Side chains at the interface of a nanobody and a fungal CoA-binding domain

The target was a CoA-binding domain-containing protein from a fungus of uncertain classification, and its sequence here may represent a single domain. The site combined helices bearing exposed hydrophobic side chains with neighbouring loops.

Target sequence: MASQTALLIREFFSSAEQKFAVVGASADRKKFGNLVLRWYQANGYPAVIAVNPKETTIESLPSVANLSSLPGKPSDYHVSIITPPTITQSVLEEAHKNGIRRVWLQPGAESPAALEYANSNGIKIIAGGPCVLENGIPSAQL

Starting nanobody (VHH): QVQLQESGGGLVQAGGSLRLSCAASGSTFGILLMGWYRQAPGKQREFVAISGRTRKMYAGSVKGRFTISRDNAKNTVYLQMNSLEPEDTAVYYCNVAKGLDMYWGQGTQVTVSA

Residues are numbered sequentially along each chain, not by an antibody scheme. Structures and effects alike were computed rather than measured, with each effect resting on a prediction model's assessment of the interface.

In the starting complex, the binder's CDR1 lay against target F32, C131 and L133. CDR2 hydrogen-bonded around target E134 and touched L35 and W39, while CDR3 reached target F32 and the loops around I82 and G108. The framework met target R29 and K30. Each mutant was made from, and compared with, the best design so far, called the reference.

The first mutant, L32G/R55A, was predicted to be strongly deleterious. Binder L32 had rested on target C131, and binder R55 had hydrogen-bonded to the target backbone at E134 and G136. Trimming both side chains probably removed support from two loops at once, although the model could not place the mutant reliably.

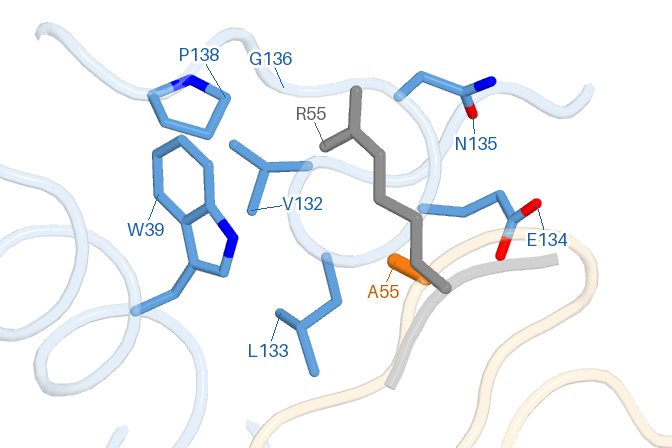
R55A overlaid on the reference pose near target E134, N135 and G136, with the old side chain gray, the new one orange and target residues blue. Each close-up shows one of several predicted models, with close polar atoms joined by dashes; the text follows the consensus of the predictions, so the two can differ.

T54N/M57T was also far less likely to bind, by the model. In CDR2, T54 had hydrogen-bonded to target E134, and M57 had leaned on target W39. No dependable pose emerged, but a short threonine might not reach the tryptophan, and asparagine would alter the hydrogen-bond geometry.

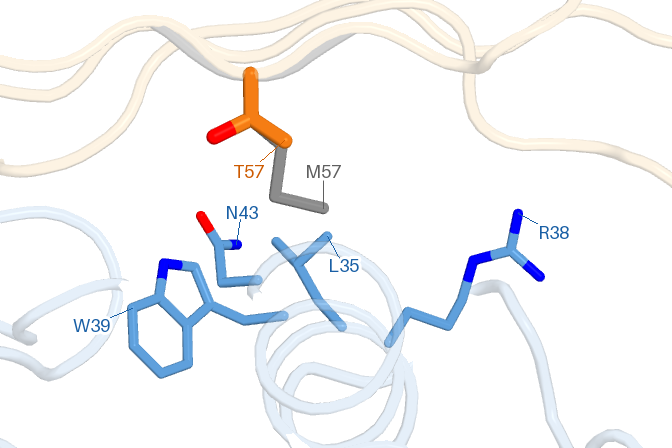
M57T overlaid on the reference pose beside target L35, R38, W39 and N43.

A large deleterious effect was predicted for L33K/M102Q. Binder L33 had touched target F32 and L133, and binder M102 had touched target K31 and F32. The mutant's placement was uncertain. A charge and a polar amide would plausibly be costly to bury around the target's phenylalanine.

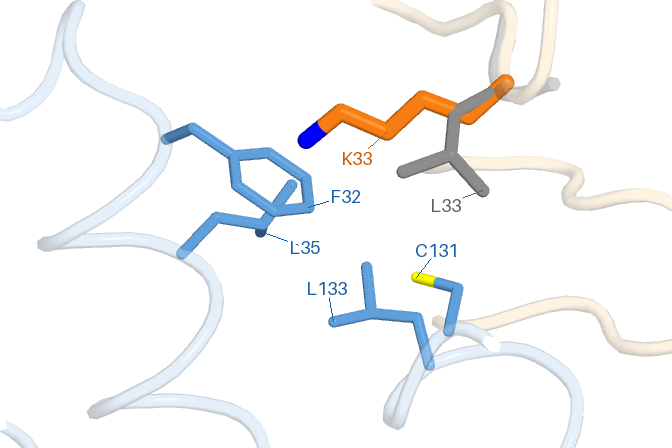
L33K on the reference pose among target F32, L35, C131 and L133.

M57Y/G99Q was predicted to be beneficial and became the reference. Binder Y57 kept methionine's contact with target W39, added packing against L133, and hydrogen-bonded to W39 and the L133 backbone. In CDR3, Q99 settled against target P107 and G108, which glycine had only grazed. Meanwhile, binder L32 moved from target C131 to P107, and binder L33 lost target F32. Both new side chains covered more of the target, so either could have supplied the gain.

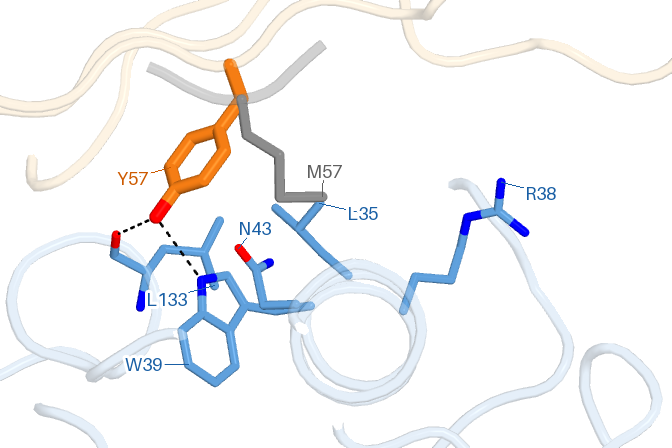
M57Y beside target L35, R38, W39 and L133.

By the model, R53K/A97G was less likely to bind than this new reference. Binder position 53 kept its hydrogen bond to target E134, as expected for a bond made through the main chain. Glycine at 97, however, lost alanine's contact with target F32. That missing methyl group or a more flexible CDR3 may have outweighed the packing gained nearby, though neither mutation was tested alone.

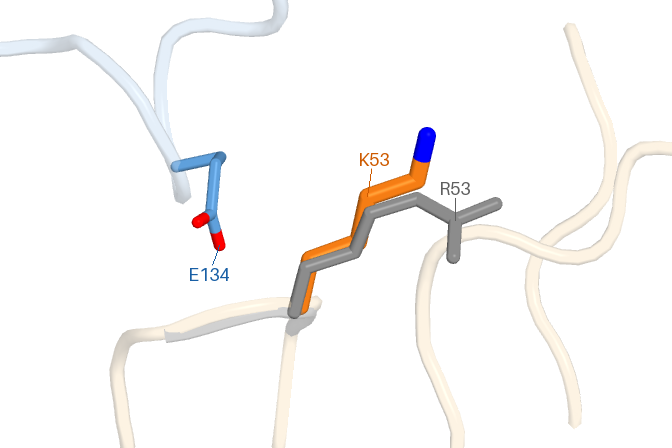
R53K next to target E134.

Y57F/L100I was predicted to be deleterious. Binder F57 still lay against target W39 and L133 but, lacking a hydroxyl, lost tyrosine's hydrogen bonds. Binder L100 had fitted among target I82, T83, G108 and A109. Isoleucine, which branches closer to the backbone, kept only I82 of these, while gaining target F32 and a main-chain hydrogen bond to P107. Either the lost bonds or the altered fit could have been responsible.

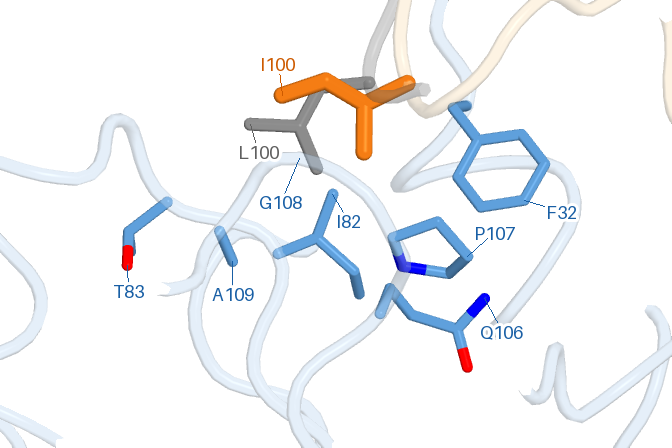
L100I among target F32, I82, T83, P107, G108 and A109.

L32F/Y57F was more likely to bind, by the model, and was carried forward as the reference, with G99Q retained. Where binder L32 had touched only target P107, the new phenylalanine spanned target F32, P107 and C131. Binder F57 gave up tyrosine's hydrogen bonds and lay along the target helix at L35, R38, W39 and A42. Elsewhere, binder E46 gained a salt bridge to target R29, while binder A97 and Q99 lost some packing. Because Y57F had also appeared in the preceding, deleterious mutant, L32F was the likelier source of the gain, although F57 sat differently in the two.

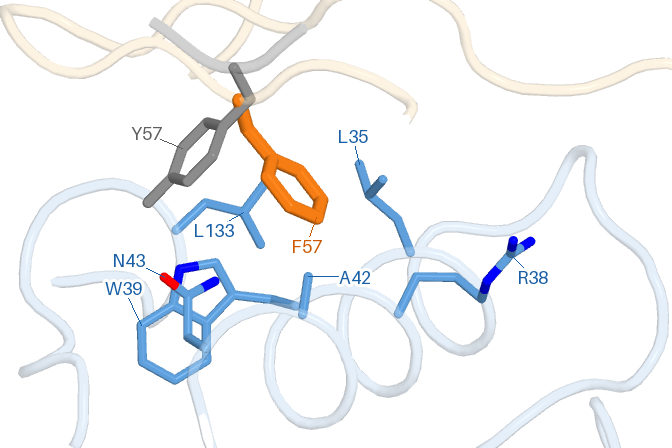
Y57F beside target L35, R38, W39, A42 and L133.

F32Y/F57D was predicted to be severely deleterious, and the model settled on no clear pose. Both binder phenylalanines had occupied largely nonpolar surfaces. Aspartate replaced a ring with a small charged group, for which nearby target R38 may have offered too little compensation, and tyrosine added a hydroxyl that may have lacked a partner.

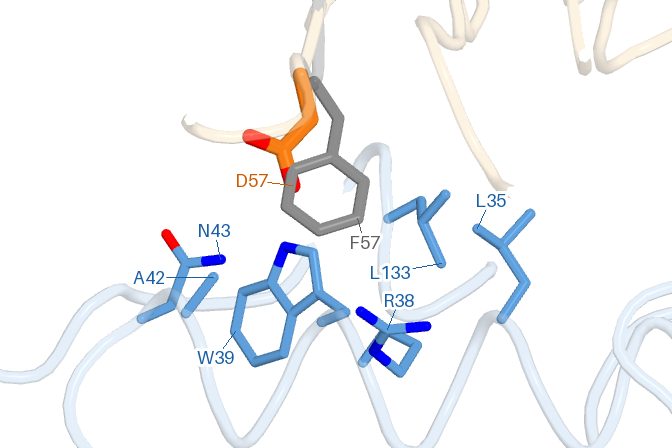
F57D overlaid on the reference pose near target L35, R38, W39 and A42.

With F32M/M102I, binding became much less likely, by the model. The new contacts could not be trusted, but binder F32 and M102 had both touched target F32. Since both replacements were hydrophobic, the result suggested that shape mattered too at one or both positions.

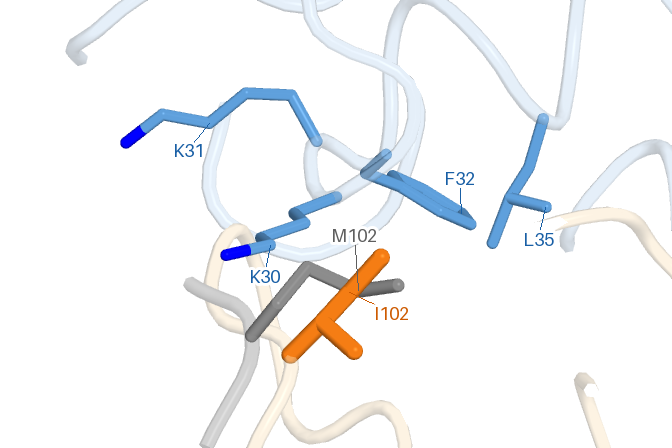
M102I beside target K30, K31, F32 and L35.

The prediction for I50S/L100T was strongly deleterious, with no reliable placement. Binder I50 had covered target L35 and L133, and binder L100 had nestled between the target loops carrying I82 and G108. Smaller, hydroxyl-bearing side chains would probably have left both patches poorly filled.

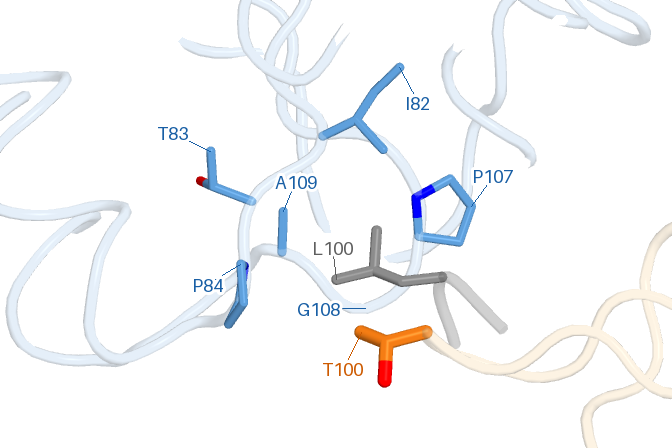
L100T on the reference pose among target I82, T83, P84, G108 and A109.

F32E/R55M was far less likely to bind, by the model. Glutamate put a charge where the binder's ring had met target F32, P107 and C131. Methionine kept much of arginine's length but could not donate side-chain hydrogen bonds to the target backbone. Both explanations remained inferences, since the pose was unresolved.

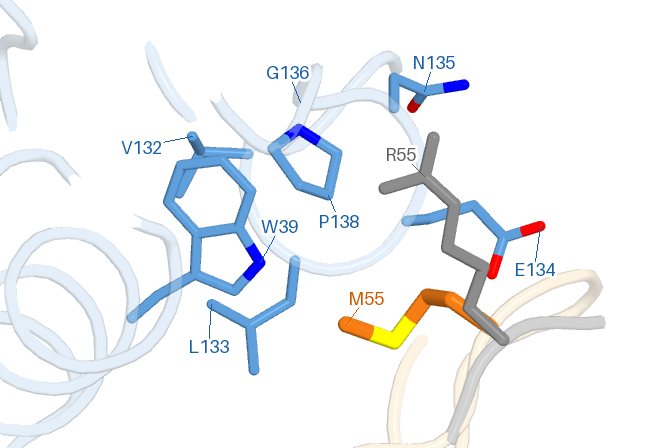
R55M overlaid on the reference pose near target E134, N135 and G136.

F57I/L100F was predicted to be highly deleterious. The binder shifted, and I57 left the target's W39 helix, only brushing L133 and E134. Binder F100 kept target P84 and G108 but lost I82, T83 and A109, and the salt bridge from binder E46 to target R29 disappeared. Isoleucine may have been too short for its surface, or phenylalanine too bulky for leucine's niche.

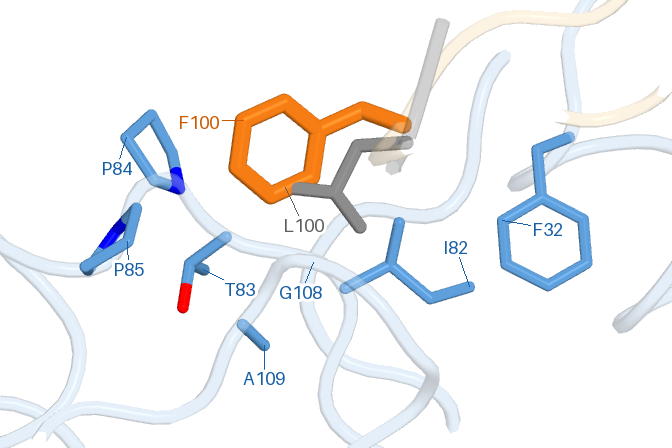
L100F among target I82, T83, P84, G108 and A109.

The model rated L33I/G52R much less likely to bind and gave it no convincing pose. Binder G52 had sat at the edge of target E134, just before the hydrogen-bonding stretch of CDR2. Arginine offered a complementary charge but may have crowded that stretch, while isoleucine may have disturbed leucine's fit against target F32 and L133.

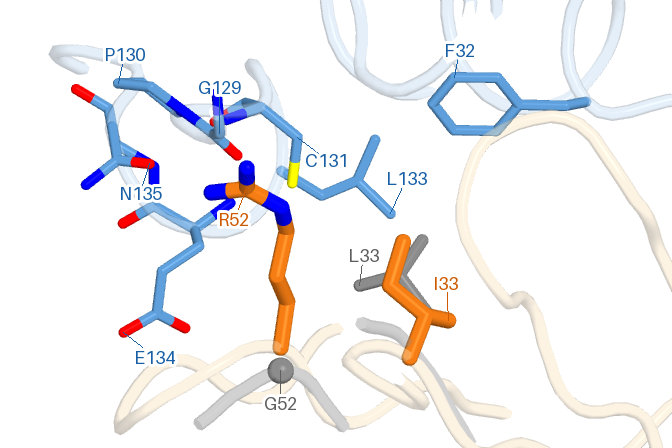
L33I/G52R on the reference pose near target F32, C131, L133 and E134.

For T54Y/F57L, the predicted effect was strongly deleterious. In a shifted pose, binder Y54 kept the main-chain bond to target E134 and reached target M1 and P130, but lost threonine's side-chain hydrogen bond. Binder L57 touched target E134 instead of the W39 helix, and the salt bridge to target R29 was lost. The new contacts apparently did not replace the old ones.

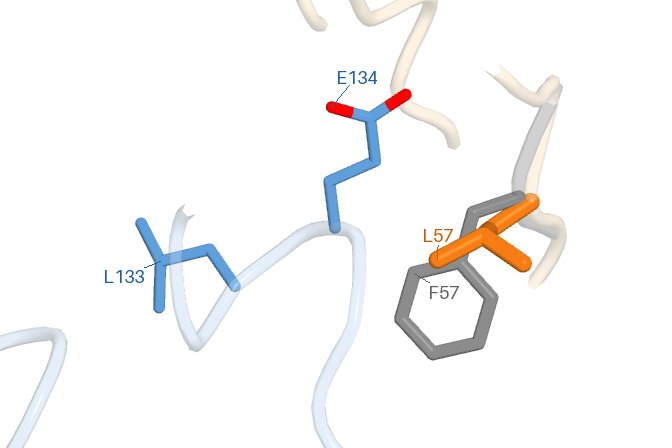
F57L near target L133 and E134, with the reference binder overlaid on the mutant's pose.

G52S/R55K made binding far less likely, by the model, and left the pose undetermined. Lysine preserved the charge of binder R55 but not the flat guanidinium group suited to bonding with the target backbone at E134 and G136. Serine may also have restricted CDR2 where glycine had approached target E134.

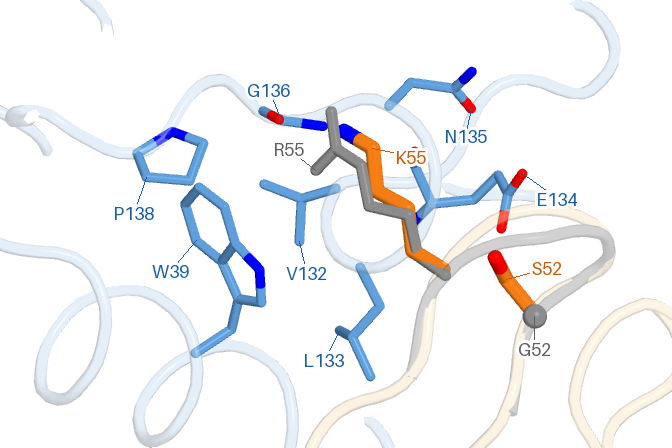
G52S/R55K overlaid on the reference pose near target L133, E134, N135 and G136.

F32N/L100A was predicted to be markedly deleterious. Binder F32 and L100 had flanked the target loop from P107 to A109. No trustworthy new contacts were available, but asparagine and alanine would have offered that region much less nonpolar surface.

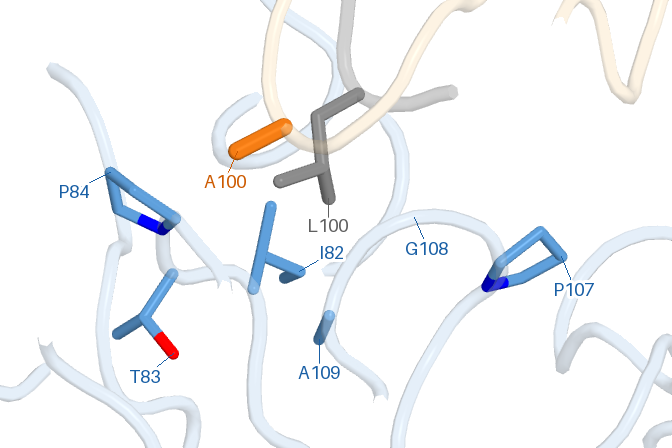
L100A among target I82, T83, P84, P107, G108 and A109.

The best design overall was therefore L32F/M57F/G99Q relative to the start, with position 57 having passed through tyrosine. By the model, it was far more likely to bind than the starting nanobody, and its interface was predicted with confidence.

Final sequence: QVQLQESGGGLVQAGGSLRLSCAASGSTFGIFLMGWYRQAPGKQREFVAISGRTRKFYAGSVKGRFTISRDNAKNTVYLQMNSLEPEDTAVYYCNVAKQLDMYWGQGTQVTVSA

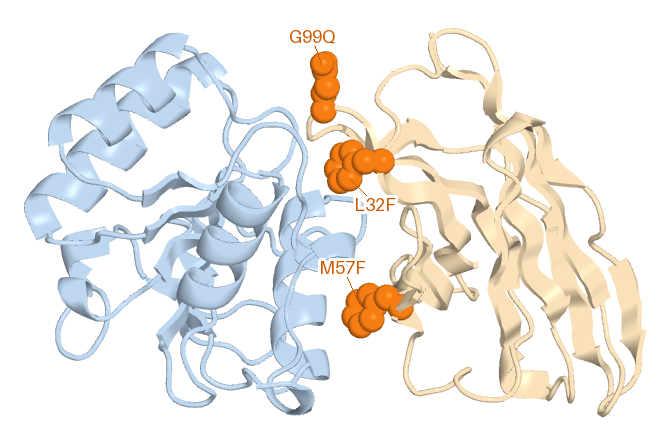
The whole final complex, with the target pale blue, the binder pale orange and the side chains that differ from the start as orange spheres.

Taken together, the predictions favored a binder with well-fitted hydrophobic side chains: phenylalanine at 32 against target F32, P107 and C131, an aromatic ring at 57 against target W39, and leucine at 100 between the target's I82 and G108 loops. Binder L33, I50, Q99 and M102 extended this packing. On the polar side, they favored keeping binder G52, T54 and R55 around target E134, and in the best design framework E46 paired with target R29 and R38.

The predictions argued against small, polar or charged replacements at the hydrophobic positions, and against assuming that swaps such as leucine to isoleucine or arginine to lysine are harmless. Because the mutations always came in pairs, these preferences were firmer as an overall pattern than for any single residue.